Designing a nanobody against the RsbRD N-terminal domain

The target, a bacterial RsbT co-antagonist protein RsbRD N-terminal domain-containing protein: MTGAGVGSAQLTGALAARKDAIVRAWLARTLETYPEGTARFLDKERDPFRNPVGQGLKEALPALFDELLGAMDPGRLAPLLDGIVRIRAVQDFSPSQAVAFVFLLKQVIRHELRRPPHPALSPSGGEDEGEGAMDLGALDGRIDEMALLAFDLFMRCREQMFTIKADEARRRTSLLERMQERS

The starting binder, a nanobody: QVQLQESGGGLVQAGGSLRLSCAASGRTSSGSIMGWFRQAPGKEREFVAAIIANGLLTYDADSVKGRFAISRDNAKNTVYLQMNSLKPEDTAVYYCAAGRRFLYYSKPSGYDYWGQGTQVTVSS

Modelled complex:
């Protein structure tokens, strides 16, 4: 029973076998959500001290992919997503632009699954049918959950920024009042 | 399997404060999502608060917002519910719960493990 006799375990195996290609493509698509000059810097600067954002992306995306195939543990997902969306919250991203990178994974996965597996020069020579009998709908549901978690993290950060700006405005007003009292 | 043990309940006058604790033990001892629910006599179990990822996200029911605060201490594997400005309508059995379903953090069905409950009684 090729493909038909297997369930989500074969989908997980097929995706795991293609992890490097998927994550590389996902990173490329994620960098495209930045302005062109920023995208080039994030991609090309290899020094993690000069490019902590780019290094953070290169570390977070493989780990998020592992969670997609694994437990989908919010305790692991949230810190990984927070590291990405918190930076976008202080930049000029809209909420949708900040979290859209998560949805790009759906297209990346579909593109990679349509490609033949790497020809590892298998001695058996038989084709692996792991790509054809997958429940991509369940996988899409996991990606949707990841995006919704990222949205909440982004919004919490944006709310904290609004609180900070409001506090600064109050302090500025209070300082002006004290300066007027000294005159 | 996860075991949850609440403590800190009791009798308090309106306007007072209590701090509930929930010690977690077992394989998924800290839980990715920890929540507090409460059930008054004759009513359904209702959401009070949830905490995700060591406090990166917290959620409060509207009825307790600004008065209750959920927190956790990962070193002690313990979740807390600080309850201030208590009202008689806060009287209930309070339950600690652990789960992993982010989209259902405010529903009892989102949680797989439950404590025994601790009684909180607020006198007028």
């Amino acid at each position: 029973m090729t493909g038909a006799g297997v369930g989500s375990a074969q989908l997980t195996g097929a995706l795991a076998a293609r992890k490097d290609a998927i994550v590389r493509a996902w990173l490329a698509r994620t960098l495209e959500t930045y302005p062109e000059g920023t995208a080039r810097f994030l991609d090309k600067e290899r020094d993690p001290f000069r490019n902590p954002v780019g290094q953070g992306l290169k570390e977070a995306l493989p780990a998020l992919f592992d969670e997609l195939l694994g437990a989908m543990d919010p305790g692991r997902l949230a810190p990984l997503l927070d590291g990405i969306v918190r930076i976008r919250a202080v930049q000029d991203f809209s909420p949708s632009q900040a979290v859209a990178f998560v949805f790009l994974l759906k297209q990346v996965i579909r593109h990679e699954l349509r490609r033949p597996p790497h020809p590892a020069l298998s001695p058996s020579g038989g084709e692996d049918e792991g790509e054809g009998a997958m429940d991509l709908g369940a996988l899409d549901g996991r990606i949707d959950e990841m995006a919704l978690l990222a949205f909440d993290l982004f919004m919490r950060c944006r709310e904290q920024m609004f609180t900070i700006k409001a506090d600064e405005a109050r302090r500025r007003t209070s300082l002006l009042e004290r300066m007027q009292e000294r005159s | 399997q996860v075991q949850l043990q609440e403590s800190g309940g009791g009798l308090v006058q309106a306007g007072g404060s209590l701090r509930l604790s929930c010690a977690a033990s077992g394989r998924t001892s800290s839980g990715s999502i920890m929540g507090w629910f409460r059930q008054a006599p004759g009513k359904e179990r209702e959401f009070v608060a949830a905490i995700i990822a060591n406090g990166l996200l917290t959620y409060d029911a509207d009825s307790v917002k600004g008065r209750f605060a959920i927190s956790r201490d990962n070193a002690k594997n313990t979740v807390y519910l600080q309850m201030n400005s208590l009202k008689p309508e806060d009287t209930a059995v309070y339950y600690c719960a652990a789960g992993r379903r982010f989209l259902y953090y405010s529903k009892p069905s989102g949680y797989d493990y439950w404590g025994q409950g601790t009684q909180v009684t607020v006198s007028s």

The site spanned two stretches of the target. One ran from a loop at Met72 and Asp73 into helical Pro74, Ala78 and Pro79. The other was a helical face where Leu148, Leu149 and Leu153 lay among charged Glu145, Asp152 and Arg156. Residues are numbered sequentially along each chain, without an antibody numbering scheme. All structures and binding effects here were computed, not measured.

Each design was made from, and compared with, the template, meaning the best binder so far. The first changed Tyr105 to Arg in the binder's CDR3, where the tyrosine had no steady target contact. Predicted binding was improved, and this became the template. The arginine formed a salt bridge with target Asp152, so the gain probably came from giving that acid a positive partner.

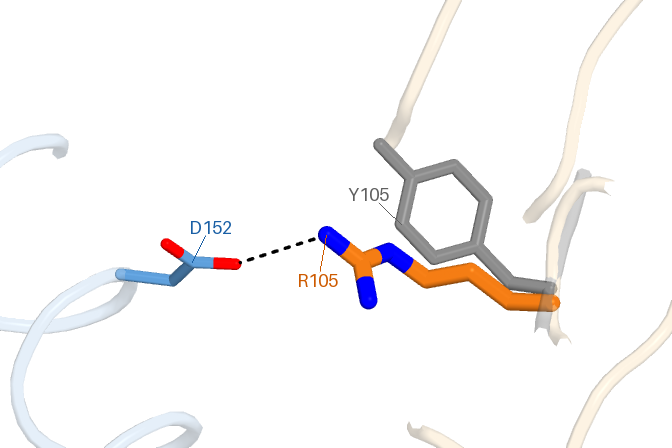
Tyr105 to Arg beside Asp152, with the old side chain gray, the new one orange and target residues blue. Here and below, any dashes link polar atoms that lie close in one sampled model; the description keeps to bonds found in a majority of the models.

The next design changed Phe102 to Leu and Arg105 to Phe in CDR3. The phenylalanine had covered target Glu145, Leu148 and Leu149, and the arginine had paired with Asp152. This design was predicted to bind far worse. Leu102 reached only Leu149, and Phe105 found no lasting partner. Reduced hydrophobic cover and the missing salt bridge may both have contributed.

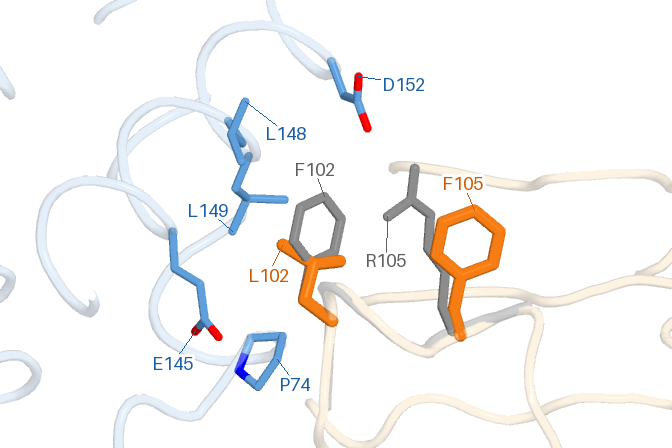
Phe102 to Leu and Arg105 to Phe, with target Glu145, Leu148, Leu149 and Asp152.

Ile33 to Val in CDR1, Ile52 to Val in CDR2 and Arg100 to Phe in CDR3 came together. Both isoleucines had touched target Pro74, and the arginine had formed a salt bridge with Asp73. The combination was computed to be unfavorable. Val33 stayed against Pro74, Val52 only grazed it, and Phe100 lay against Asp73. A nonpolar ring beside a carboxylate was a plausible cause, though not an isolated one.

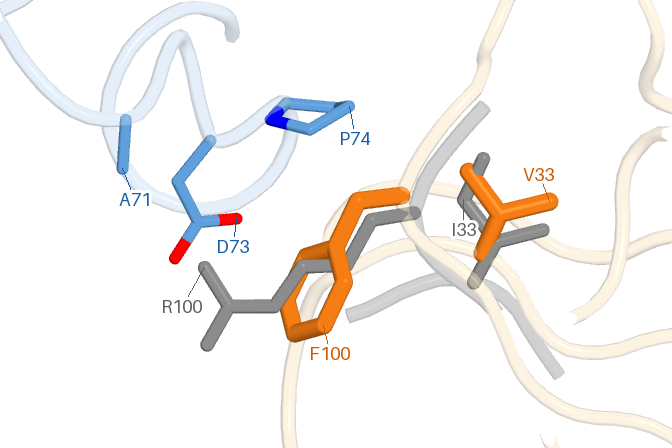
Arg100 to Phe and Ile33 to Val, with target Asp73 and Pro74.

Another design combined Ile33 to Val, Arg100 to Lys and Ser106 to Gln. The first two residues had met target Pro74 and Asp73, respectively, while the CDR3 serine had no steady contact. Predicted binding was essentially unchanged, and the template stayed. Val33 held Pro74, Gln106 stayed free, and Lys100 merely brushed Met72 and Pro74. The salt bridge to Asp73 therefore seemed dispensable, at least with a positive charge retained.

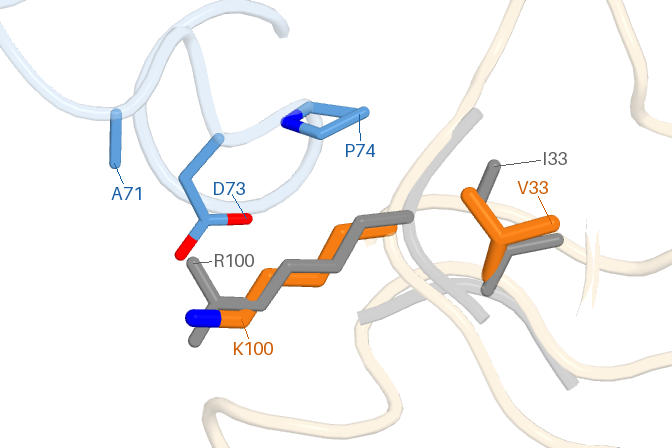
Arg100 to Lys and Ile33 to Val near target Ala71, Asp73 and Pro74.

Ser106 to Gln was then tried alone, again replacing a residue with no target partner. The design was predicted to bind about as well as the template and was not kept. Glutamine found no partner either, which probably explained the indifference.

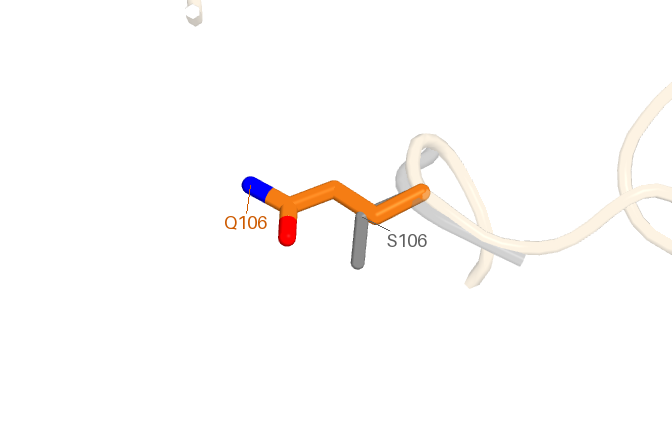
Ser106 to Gln, with no target residue close enough to draw.

Tyr59 to Asn in CDR2 was paired with Leu103 to Glu in CDR3. The tyrosine had hydrogen-bonded to target Asp152, and the leucine had rested against Glu145. Predicted binding was sharply reduced, and the binder could not be placed reliably. Asparagine may have been too short to reach Asp152, and glutamate may have been repelled by Glu145.

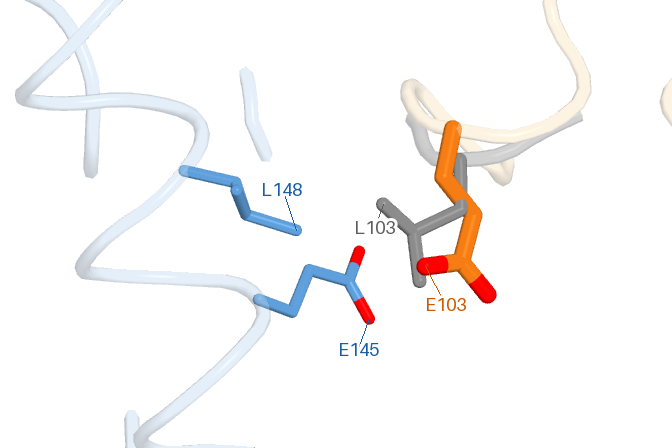
Leu103 to Glu, overlaid on the template's pose, with target Glu145 and Leu148.

The following design changed Ser32 to Gly, Leu56 to Ala and Phe102 to Ser, one in each CDR. Ser32 had hydrogen-bonded to target Asp73. Leu56 had touched Ala78, Pro79 and Asp82, with a backbone hydrogen bond to Arg156, and Phe102 had covered Glu145, Leu148 and Leu149. The mutations were predicted to diminish binding greatly. No dependable pose emerged, probably because shrinking all three side chains stripped contact from both stretches of the site.

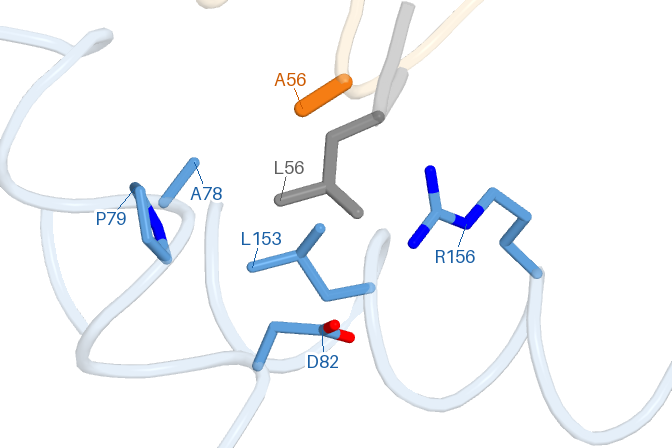
Leu56 to Ala, with target Ala78, Pro79, Asp82 and Arg156.

Tyr59 to Phe and Leu103 to Val altered the residues that had hydrogen-bonded to target Asp152 and leaned on Glu145, respectively. This pair was predicted to bind worse. Without its hydroxyl, Phe59 lost the hydrogen bond and only skimmed Asp152, while Val103 still met Glu145. The lost bond was a likely cost, although the shorter valine may have shared the blame.

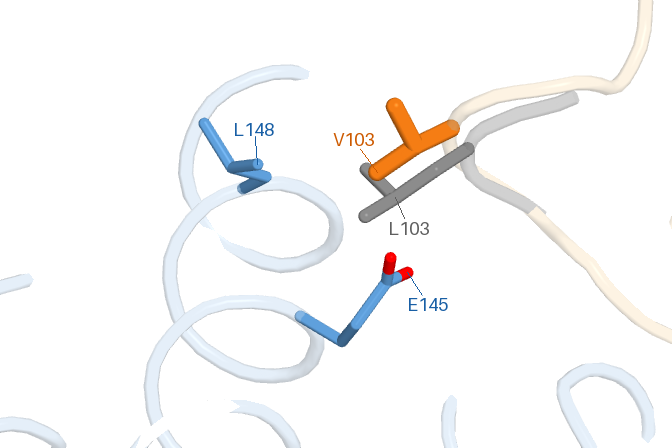
Leu103 to Val, with target Glu145 and Leu148.

Next came Ser32 to Phe, with Ala53 to Met and Leu56 to Arg in CDR2. The serine had bonded to target Asp73, the alanine had touched Pro79, and the leucine had lain across Ala78, Pro79 and Asp82. The set was computed to be strongly unfavorable. Phe32 made no steady contact, while Met53 reached Ala78 and Pro79. Arg56 gained a salt bridge with Asp82 but sat near the target's positive Arg86. That repulsion, together with the lost serine bond and leucine packing, may have outweighed the gains.

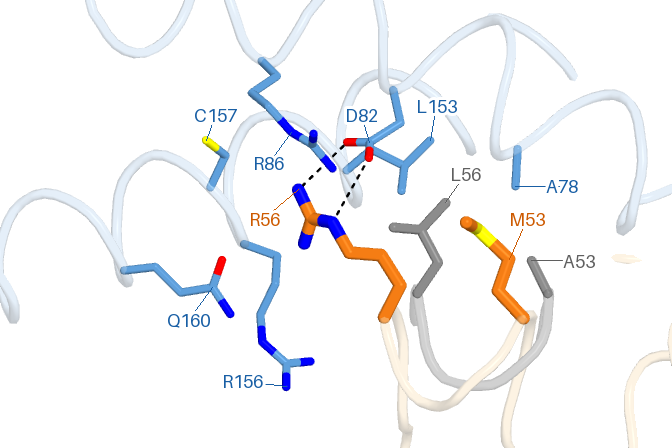
Leu56 to Arg and Ala53 to Met, with target Ala78, Asp82 and Arg86.

Leu56 to Val, Tyr59 to Phe and Arg100 to His replaced the binder's partners for the target's Ala78 and Pro79 patch, Asp152 and Asp73, respectively. Predicted binding was greatly reduced. Val56 kept Ala78 and Asp82 but lost Pro79 and the backbone bond to Arg156. Phe59 touched Asp152 without a hydrogen bond, and His100 gave up the salt bridge, only grazing Pro74. These losses probably added up.

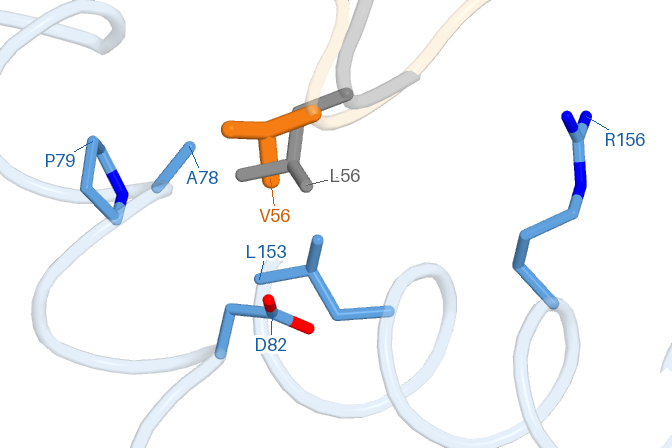
Leu56 to Val, with target Ala78, Pro79, Asp82 and Arg156.

Ile33 to Val and Arg100 to Lys returned, now with Tyr104 to Gly in CDR3. The isoleucine had met target Pro74 and the arginine Asp73, while the tyrosine had no steady contact. The trio was predicted to boost binding and became the template. Val33 kept Pro74, Lys100 lightly touched Met72, Asp73 and Pro74, and Gly104 made no lasting contact. The first two mutations had appeared neutral earlier, which pointed to the glycine. The contacts did not explain the gain, though glycine might have let the loop settle more easily.

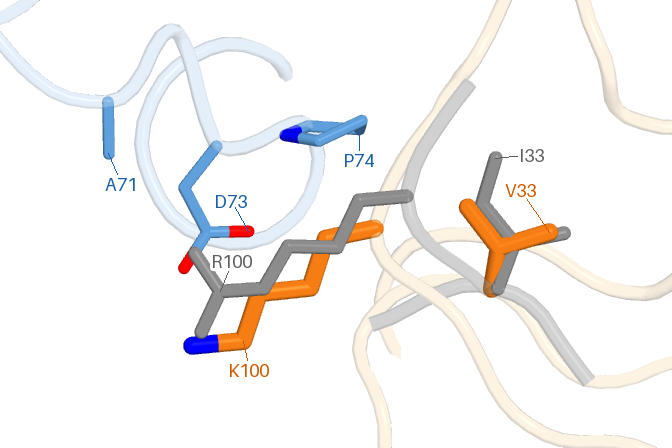
Arg100 to Lys and Ile33 to Val, with target Ala71, Asp73 and Pro74.

On this template, Leu103 to Phe was combined with Asp112 to Ala in CDR3. The leucine had touched target Glu145, and the aspartate had no regular partner. The pair was computed to be favorable, and both were carried forward. Phe103 spread over Asp144, Glu145 and Leu148 and made a backbone hydrogen bond to Glu145, while Ala112 remained out of contact. Binder Arg101 now touched Met72 and formed a salt bridge with Glu145, although near the like-charged Arg142. Broader packing was a likely reason, but removing a negative charge may also have helped against this acidic site.

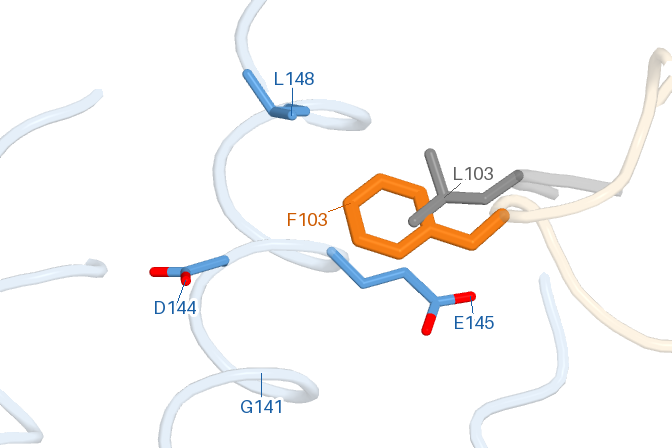
Leu103 to Phe, with target Asp144, Glu145 and Leu148.

A further design changed Leu57 to Pro in CDR2, Lys100 to His and Phe103 to Tyr. The leucine had lain against target Asp152, Leu153 and Arg156, the lysine had brushed the region around Asp73, and the phenylalanine had covered Asp144, Glu145 and Leu148. It was predicted to bind much worse, and its placement was uncertain. Proline may have distorted CDR2, but the largely lost charge at 100 and added hydroxyl at 103 could also have mattered.

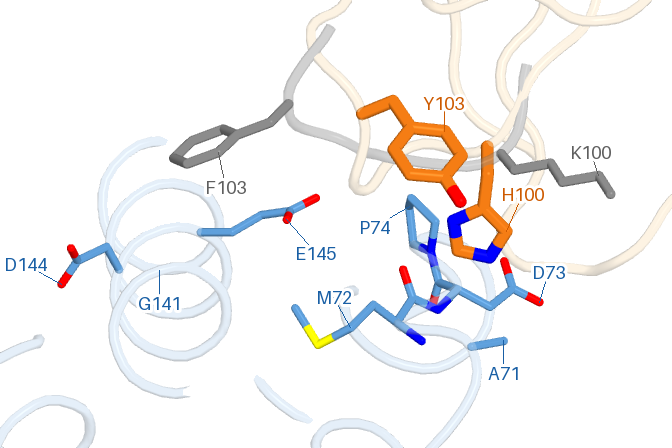
Phe103 to Tyr and Lys100 to His, overlaid on the template's pose, with target Asp73, Asp144 and Glu145.

Ile52 to Val was tested alone, where the isoleucine now only skimmed target Pro74. Predicted binding was about the same, so the template stood. Valine settled against Pro74, suggesting that either branched side chain sufficed.

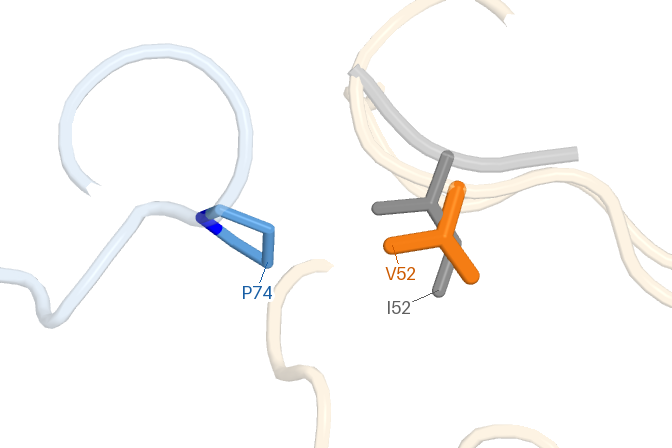
Ile52 to Val beside target Pro74.

Ile52 to Asp and Leu56 to Asp replaced residues that had grazed target Pro74 and covered Ala78 and Pro79, respectively. The pair was predicted to diminish binding severely, and no trustworthy pose was found. Burying carboxylates against this nonpolar patch would probably have cost hydration with little in return.

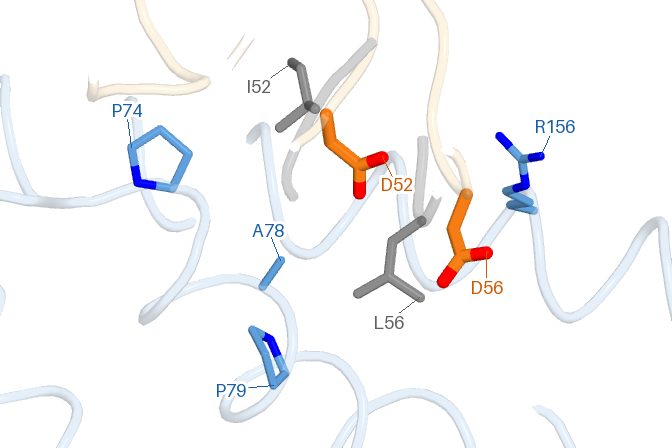
Leu56 to Asp and Ile52 to Asp, with target Pro74, Ala78 and Pro79.

The best design overall carried Ile33 to Val, Arg100 to Lys, Leu103 to Phe, Tyr104 to Gly, Tyr105 to Arg and Asp112 to Ala. It had a confidently modelled interface and was predicted to bind far better than the starting nanobody.

Its sequence: QVQLQESGGGLVQAGGSLRLSCAASGRTSSGSVMGWFRQAPGKEREFVAAIIANGLLTYDADSVKGRFAISRDNAKNTVYLQMNSLKPEDTAVYYCAAGKRFFGRSKPSGYAYWGQGTQVTVSS

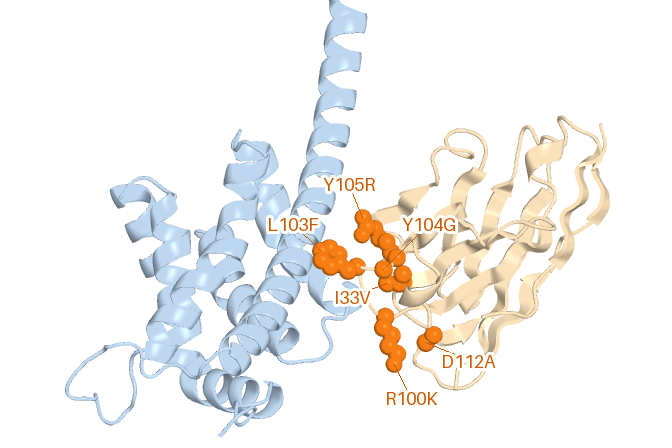
The final complex, with the target pale blue, the binder pale orange and side chains differing from the start as orange spheres.

The predictions favored a binder that covered the target's nonpolar patches and met its acids with positive charges or hydrogen-bond donors. Binder Phe102 and Phe103 covered the helix around target Glu145 and Leu148, and Leu57 lay by Leu153. Binder Leu56 covered target Ala78 and Pro79, with a branched hydrophobic residue at 33 against Pro74. Among the acids, target Asp152 was served by Arg105 and the Tyr59 hydroxyl, Glu145 by Arg101, and Asp73 by Ser32. Away from the main contacts, arginine or lysine suited binder position 100, and glycine appeared to suit 104.

The predictions disfavored designs with acids at binder positions 52, 56 or 103, smaller side chains at 56 or 102, arginine at 56, proline at 57, or loss of the hydroxyl at 32 or 59. These warnings came from combined mutations, so each was less certain than the isolated gain from Arg105.